# Substitutions in a minibinder against a MarR family regulator

The target was a DNA-binding MarR family transcriptional regulator from Microbacteriaceae.

Target sequence: MPHEDLVRFAEAAHRDLATLLMAASRAVNEQALAALDPEGSSGIRLAHVPLIAELEPGGTRLVTLAGRLGITRQAVAALVRDLTEAGVTTVTSDPSDGRAQLVRLTDLGAAFCGRAADYLEQREQRWRGEYGDEALDAVRAVLAGFVGTTPAG

Starting minibinder, 92 residues: GLSAEDAISLVEYMIYYGYYPDAIRALSKNADKLSDEQGRRILLKLAFSMATYGEPKDLDKLEAVGRQLADKLSEEDRELFEKFVRIIDAYR

Structure prediction before any mutation:
């Protein structure tokens, strides 16, 4: 029965290494956001981060963001509105097509991204102190192998 | 106000990335716009994803949105939802 197979899959997958990788990624990203916005007052949540990562210098059209994120234009507009209310993005007319809207990072948004970059560097050093360089290097090698970006052997 | 289709798109995006508190919040906010079929599908997708990939810390939130959408579920769907809830609870 299809429901029994879904339940069995969920139980088996929960123990799987791929599931642990996904959970670990979410946990460390939650910690990063909490460190960067400790009062939680910005309104920025993890759901906004992939959108920020797709912004281009000079701006990115809403329709392009929707395509890249795999969601509808109005769903992207809702995420962009949150970021604009937080002061992270601004929306302007596209000079090349006045009917199109461009989403751009503000100076405040750029500063947030800079603090995020600094945090990531500091976090790497903390992990190396806590877990050791050998463990971190082994994990990176295994993950690179999974992704297929390992240099030719 | 998002349409039902736009709300589903947003919730599915949040499920895809594993951002379960965000997904639950968005689903709860938009529940009254969903047909019974839409609500059942997205709730079960969320519960399945949380049972597979999530941590148990969000279980109470999942149960709350499950109660909010309960009238949209058939008996069979309700049983499946509860099986996923039990899987998540067992990881505590």
């Amino acid at each position: 029965m299809p429901h029994e197979d879904l339940v069995r899959f969920a139980e088996a997958a929960h123990r799987d290494l791929a599931t642990l990788l996904m959970a670990a990624s979410r946990a460390v990203n939650e910690q990063a956001l909490a460190a960067l916005d400790p009062e939680g007052s910005s309104g920025i949540r993890l759901a906004h981060v992939p959108l920020i990562a797709e912004l281009e210098p000079g701006g990115t059209r809403l329709v392009t963001l929707a395509g890249r994120l795999g969601i509808t234009r109005q769903a992207v507009a809702a995420l962009v509105r949150d970021l604009t209310e937080a002061g992270v993005t601004t929306v302007t007319s596209d000079p090349s097509d006045g009917r199109a809207q461009l989403v751009r990072l503000t100076d405040l948004g750029a500063a947030f991204c800079g603090r995020a970059a600094d945090y990531l560097e500091q976090r790497e050093q903390r992990w190396r102190g806590e877990y050791g360089d050998e463990a971190l290097d082994a994990v990176r090698a295994v993950l690179a192998g999974f992704v297929g970006t390992t240099p030719a052997g | 106000g998002l349409s039902a289709e736009d709300a589903i798109s947003l919730v599915e995006y949040m499920i895809y990335y594993g951002y379960y508190p965000d997904a639950i919040r968005a689903l709860s906010k938009n529940a009254d716009k969903l047909s019974d079929e839409q609500g059942r599908r997205i709730l079960l997708k969320l519960a399945f994803s949380m049972a597979t990939y999530g941590e148990p810390k969000d279980l109470d939130k999942l149960e709350a949105v499950g109660r909010q959408l309960a009238d949209k579920l058939s008996e069979e769907d309700r049983e499946l939802f509860e099986k996923f809830v039990r899987i998540i609870d067992a990881y505590r």

The site had two main regions. The binder's first two helices faced a nonpolar patch formed by target Ala47, Pro50, Leu69, Ile71 and Leu79, bordered by Arg45 and Thr72. Its third and fifth helices faced the target's N-terminal stretch, from His3 to Met22.

All structures and outcomes here were computed from models of the interface, and none was measured. Residues belong to the binder unless assigned to the target.

## Variant 1: p.Tyr16Phe, p.Asp22Asn, p.Glu76Arg

In the starting design, Asp22 formed a salt bridge with target Arg45 and a hydrogen bond to the backbone of target Ala47. Glu76 hydrogen-bonded to target His3, while Tyr16 grazed target Met22.

The substitutions were predicted to diminish binding greatly. No reliable complex emerged, possibly because two interacting carboxylates had been removed at once.

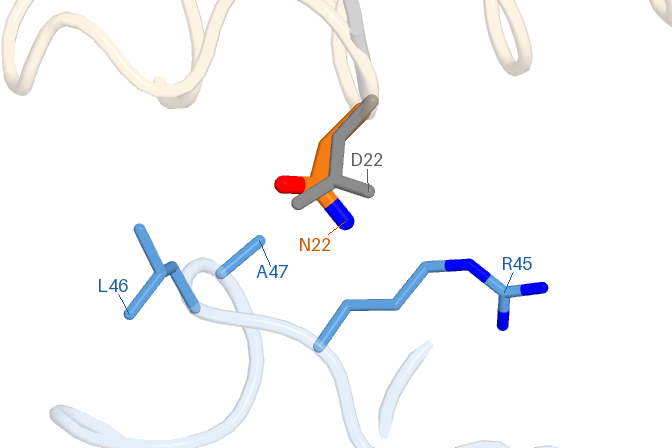
Binder p.Asp22Asn beside target Arg45 and Ala47, with the old side chain gray, the new one orange and target residues blue. Only one of the repeated predictions is pictured each time, with dashes for its possible hydrogen bonds; a bond that most other predictions lack is treated as absent in the text.

## Variant 2: p.Asp22Tyr, p.Lys57His, p.Leu80Val

Asp22 and Lys57 paired with the opposite charges of target Arg45 and Glu30, respectively, and Leu80 rested against target His3.

By the model, this variant was far less likely to bind than the start, and its placement was uncertain. Tyrosine and histidine are largely uncharged at neutral pH, so both salt bridges were probably forfeited.

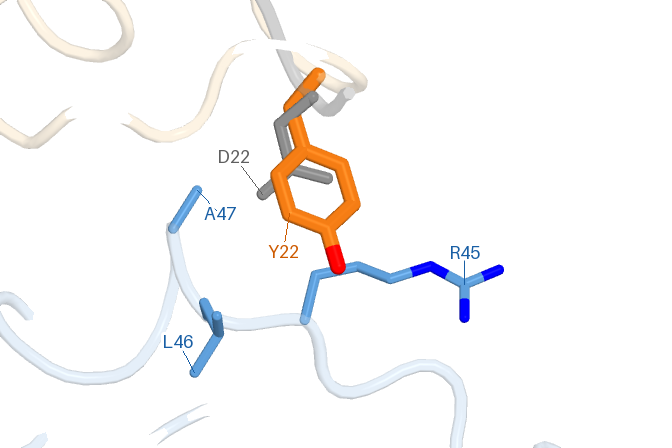
Binder p.Asp22Tyr with target Arg45, Leu46 and Ala47.

## Variant 3: p.Ser9Trp, p.Tyr13Met, p.Ile87Leu

Tyr13 spanned the nonpolar patch and hydrogen-bonded to the backbone of target Ala47. Ser9 bonded to the backbone of target Thr72, and Ile87 touched target Glu11.

The combination was computed to be strongly unfavorable and gave no dependable contacts. Tryptophan may have crowded the target's loop, and methionine offered neither tyrosine's ring nor its hydroxyl.

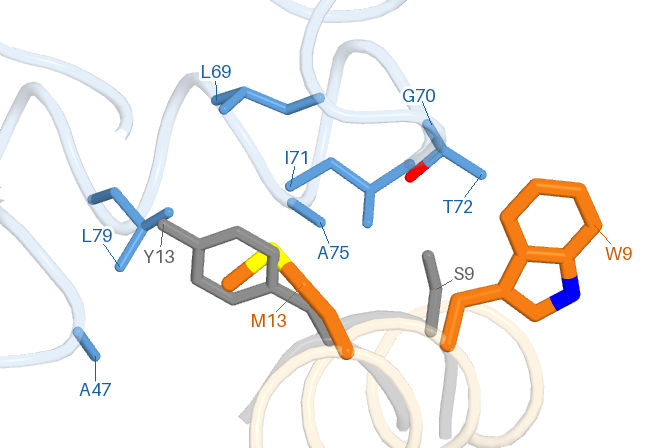
Binder p.Tyr13Met and p.Ser9Trp among target Ala47, Ile71, Thr72 and Leu79.

## Variant 4: p.Tyr20Ala, p.Asp22Ser, p.Leu80Gln

Tyr20 lay against target Arg26, Asp22 against target Arg45 and Ala47, and Leu80 against target His3.

Predicted binding fell sharply, leaving the start as the running best. The binder could not be placed reliably. A third loss involving Asp22 suggested that its charge mattered, although it had never been changed alone.

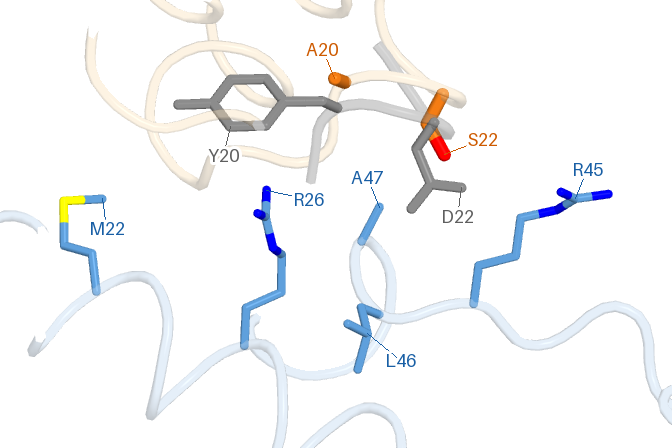
Binder p.Asp22Ser and p.Tyr20Ala near target Arg26, Arg45 and Ala47.

## Variant 5: p.Gly1Ser, p.Glu82Asn, p.Tyr91His

Tyr91 leaned on target His14, whereas Gly1 and Glu82 had no consistent partner on the target.

This variant was more likely to bind, by the model, and became the running best. His91 kept the contact with target His14 and added a hydrogen bond. Imidazole can donate or accept such bonds, making it a plausible, though unisolated, source of the gain.

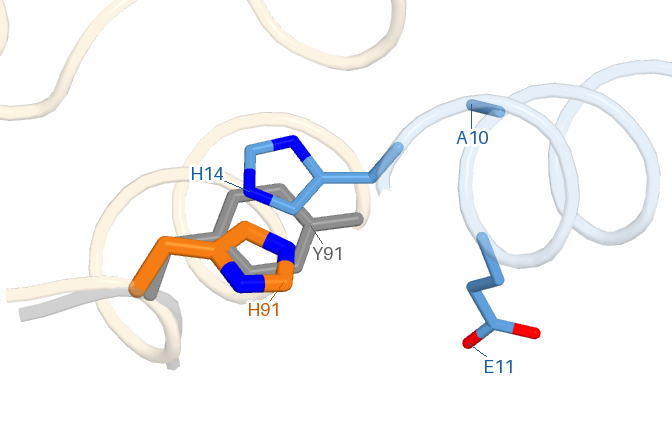
Binder p.Tyr91His with target Ala10, Glu11 and His14.

## Variant 6: p.Met14Ser, p.Thr52Ser

Met14 contacted target Ala47 from the first helix, and Thr52 contacted target Phe9 from the third.

The pair was predicted to boost binding greatly and was carried forward. Both serines made only light contact. Elsewhere, Glu76 gained a hydrogen bond to target His3 and Ile87 reached target Val7, while Leu2 and Phe48 lost some packing. Smaller side chains may have let the helices settle differently, but the contacts did not explain so large a gain.

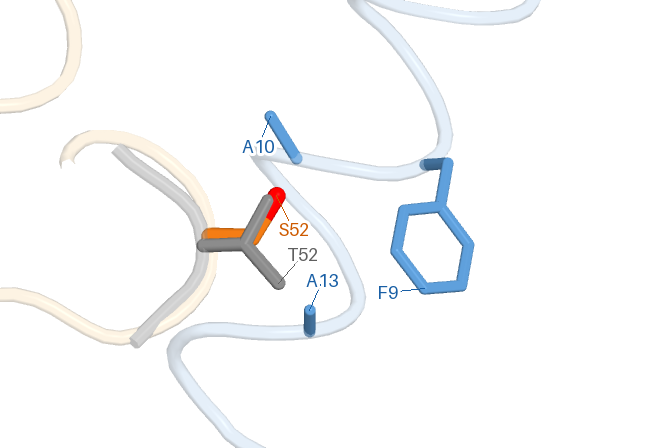
Binder p.Thr52Ser facing target Phe9, Ala10 and Ala13.

## Variant 7: p.Leu2Ile, p.Asp6Leu, p.Glu55Pro

Asp6 hydrogen-bonded to target Thr72. Leu2 skimmed target Gln74 and Ala78, as Glu55 did target Ala23 and Arg26.

Against the running best, the set was computed to be highly unfavorable, with no trustworthy bound arrangement. Leucine could not supply aspartate's hydrogen bond, and proline may have strained its loop.

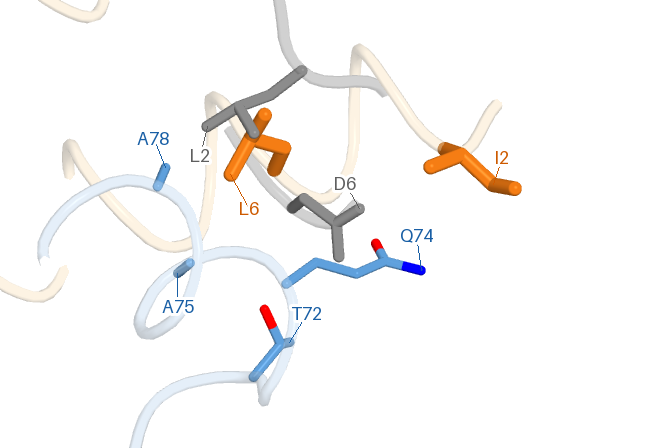
Binder p.Asp6Leu and p.Leu2Ile near target Thr72, Gln74 and Ala78.

## Variant 8: p.Asp6Glu, p.Phe84Leu, p.Ile87Val

Asp6 engaged target Thr72 and Gln74. On the fifth helix, Phe84 covered target Leu6, Val7 and Ala10, and Ile87 met target Val7 and Glu11.

The model judged this variant much less likely to bind. Glu6 found a salt bridge with target Arg81, but positions 6 and 9 both lost their hydrogen bonds to target Thr72. Leu84 merely brushed target Val7, and Val87 kept only target Glu11. The new charge pair apparently could not offset these losses.

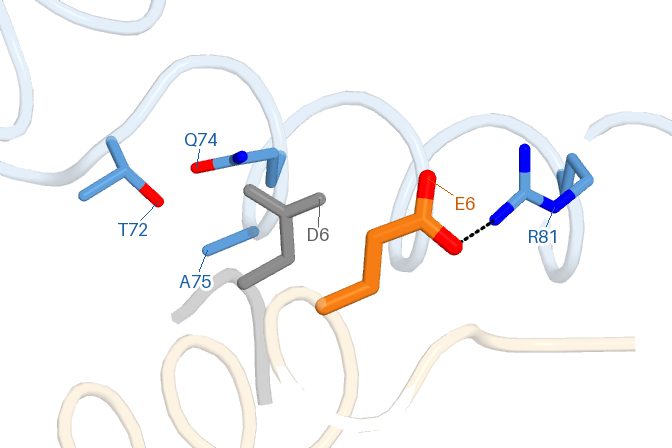
Binder p.Asp6Glu with target Thr72, Gln74 and Arg81.

## Variant 9: p.Tyr19Trp, p.Tyr53Gln, p.Glu76Ala

Tyr19 sat against target Leu46, Ala47 and Pro50, and Tyr53 against target Phe9, Thr19 and Met22. Glu76 hydrogen-bonded to target His3.

Binding was predicted to diminish steeply. Trp19 retained its neighbors, but Gln53 kept only target Met22, and Ala76 lost contact. Reduced coverage of the target's N-terminal stretch may have outweighed a new salt bridge between Glu55 and target Arg26.

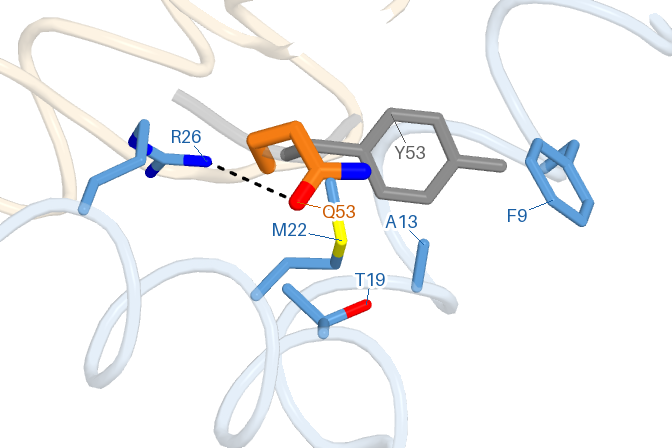
Binder p.Tyr53Gln among target Phe9, Thr19, Met22 and Arg26.

## Variant 10: p.Tyr13Phe, p.Glu55Ala, p.Ile87Ala

Tyr13 combined nonpolar contacts with its bond to target Ala47. Glu55 lightly touched target Ala23 and Arg26, and Ile87 adjoined target Val7 and Glu11.

These substitutions were computed to be unfavorable. Phe13 preserved the ring's contacts but lost the hydrogen bond, and Ala55 and Ala87 scarcely reached the target. The missing hydroxyl or the thinner packing at position 87 could have been responsible, despite a new bond from Tyr19 to target Asn29.

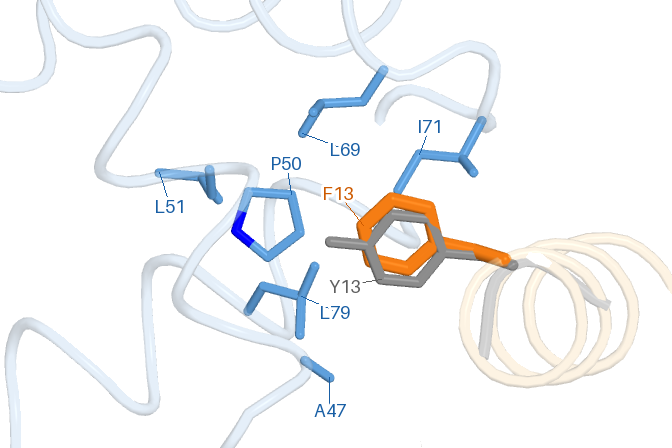
Binder p.Tyr13Phe amid target Ala47, Pro50, Leu69, Ile71 and Leu79.

## Variant 11: p.Tyr13His, p.Arg25Lys, p.Gly54Ser

Tyr13 occupied the nonpolar patch, Arg25 lay beside the similarly charged target Arg45, and Gly54 just reached target Arg26.

This variant was far less likely to bind, by the model, which found no convincing arrangement. Histidine, smaller and more polar than tyrosine, may have suited the patch poorly, and serine may have restricted the loop at position 54.

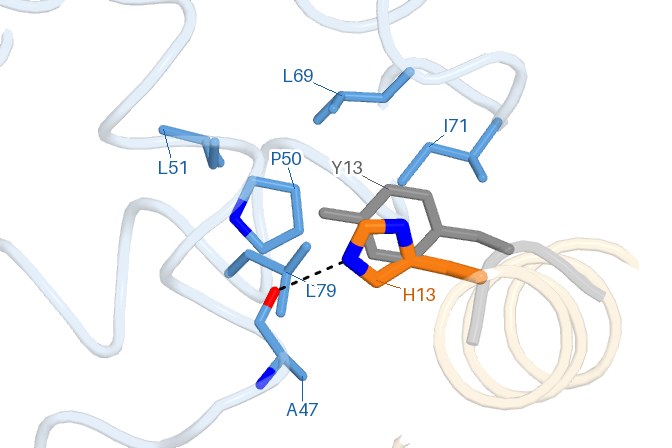
Binder p.Tyr13His amid target Ala47, Pro50, Leu69, Ile71 and Leu79.

## Variant 12: p.Tyr19Ser, p.Lys57Ile, p.Phe84Leu

Tyr19 covered target Leu46, Ala47 and Pro50, while Phe84 covered target Leu6, Val7 and Ala10. Lys57 paired with target Glu30.

A large loss of binding was predicted, and the geometry of the complex was unresolved. Removing two rings and a charge probably weakened both regions of the interface.

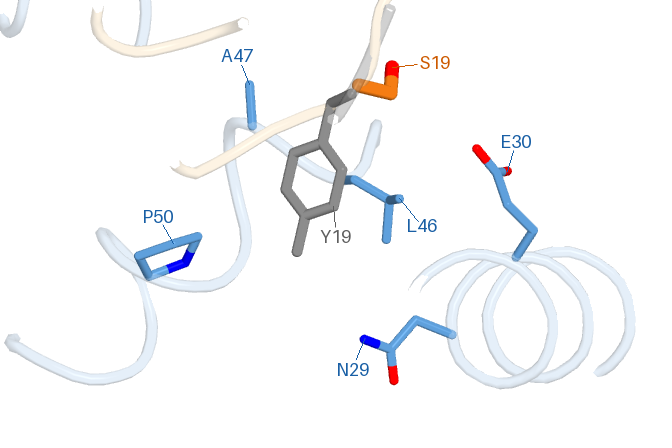
Binder p.Tyr19Ser near target Asn29, Leu46, Ala47 and Pro50.

## Variant 13: p.Tyr16Asn, p.Lys33Ser, p.Ile87Val

In the running best, Tyr16 and Lys33 made no lasting contact with the target, and Ile87 met target Val7 and Glu11.

Predicted to boost binding, this set became the new running best. Val87 contacted target Ala10 and Glu11, while Asn16 and Ser33 remained without partners. That small shift did not clearly explain the gain, but it suggested that valine had not been the main liability in variant 8.

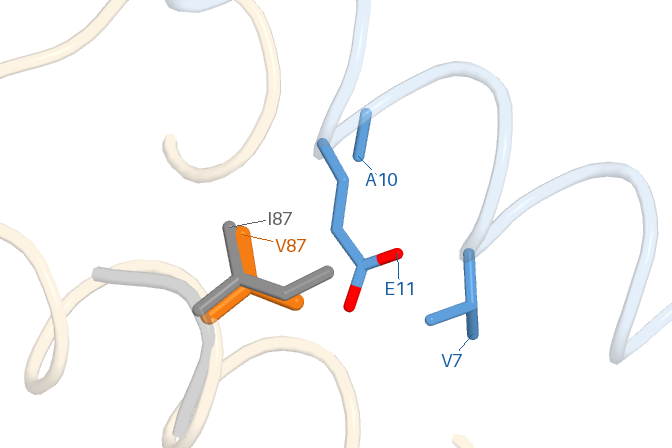
Binder p.Ile87Val beside target Val7, Ala10 and Glu11.

## Variant 14: p.Arg25Tyr, p.Tyr53Trp, p.Phe84Leu

Arg25 abutted target Arg45, the Tyr53 ring lay on target Thr19 and Met22, and Phe84 met target Leu6 and Val7.

The result was computed to be markedly unfavorable. Tyr25 kept its contact without the like charge, and Trp53 added target Phe9, but Leu84 only grazed target Val7 and Ala10. Every variant carrying Leu84 had fared badly, which implicated the lost ring without proving it responsible.

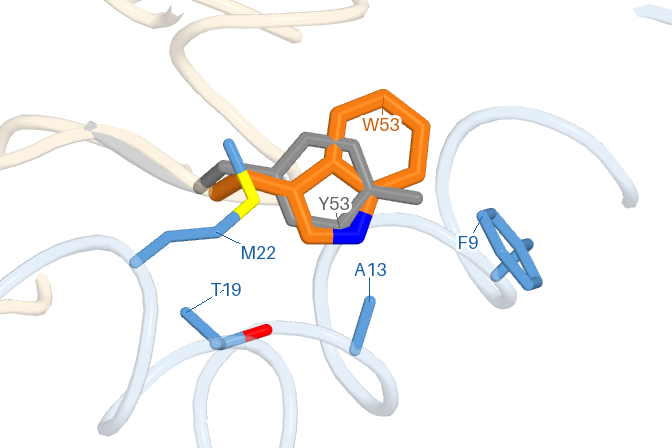
Binder p.Tyr53Trp with target Phe9, Thr19 and Met22.

## Variant 15: p.Tyr53Trp, p.Glu55Asp

Tyr53 touched target Thr19 and Met22 and bonded through its backbone to target Arg26. Glu55 skirted target Ala23 and Arg26.

Predicted binding was essentially unchanged, and the running best was retained. Trp53 again added target Phe9, while Asp55 brushed target Arg26. Tryptophan thus seemed tolerated, pointing to the other substitutions as the likelier cause of the loss in variant 14.

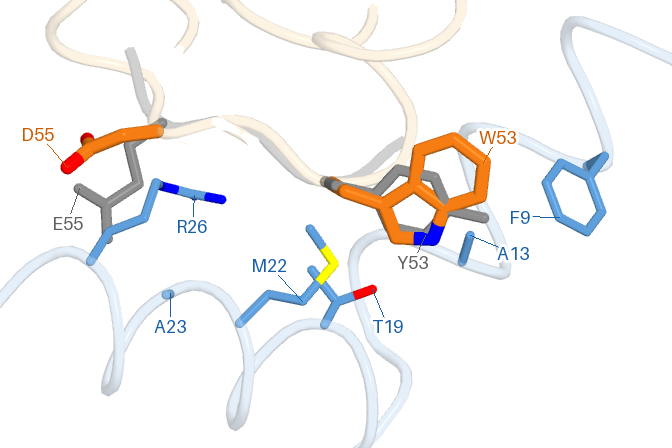
Binder p.Tyr53Trp and p.Glu55Asp near target Phe9, Met22, Ala23 and Arg26.

## The resulting design

Variant 13 was the best overall and, by the model, far more likely to bind than the start, with a confidently predicted interface. It carried p.Gly1Ser, p.Met14Ser, p.Tyr16Asn, p.Lys33Ser, p.Thr52Ser, p.Glu82Asn, p.Ile87Val and p.Tyr91His.

Final sequence: SLSAEDAISLVEYSINYGYYPDAIRALSKNADSLSDEQGRRILLKLAFSMASYGEPKDLDKLEAVGRQLADKLSEEDRELFNKFVRVIDAHR

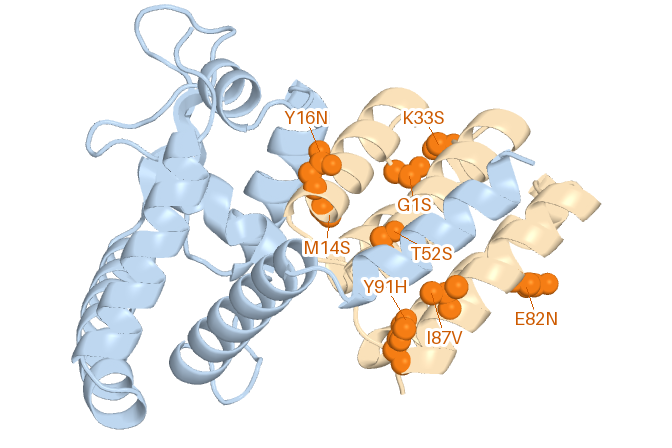
The final complex, with the target pale blue, the binder pale orange and side chains that differ from the start as orange spheres.

## What this target wants from a binder

Because substitutions always came in groups, preferences at single positions remained inferences. Around the nonpolar patch, the predictions favored tyrosine at binder position 13, for both ring and hydroxyl, and an aromatic residue at 19. At its rim, they favored short polar side chains: Asp22 for target Arg45 and the Ala47 backbone, and Asp6 and Ser9 for target Thr72.

Toward the target's N terminus, they favored aromatic rings at 53 and 84, a branched nonpolar residue at 87 and a hydrogen-bonding histidine at 91, with Lys57 kept for target Glu30 and Glu76 for target His3. Small serines at 14 and 52 together gave the largest predicted gain.

The predictions disfavored combinations that replaced the rim aspartates, broke existing salt bridges or traded the rings at 13, 19, 53 or 84 for nonaromatic side chains, even when a new salt bridge formed elsewhere.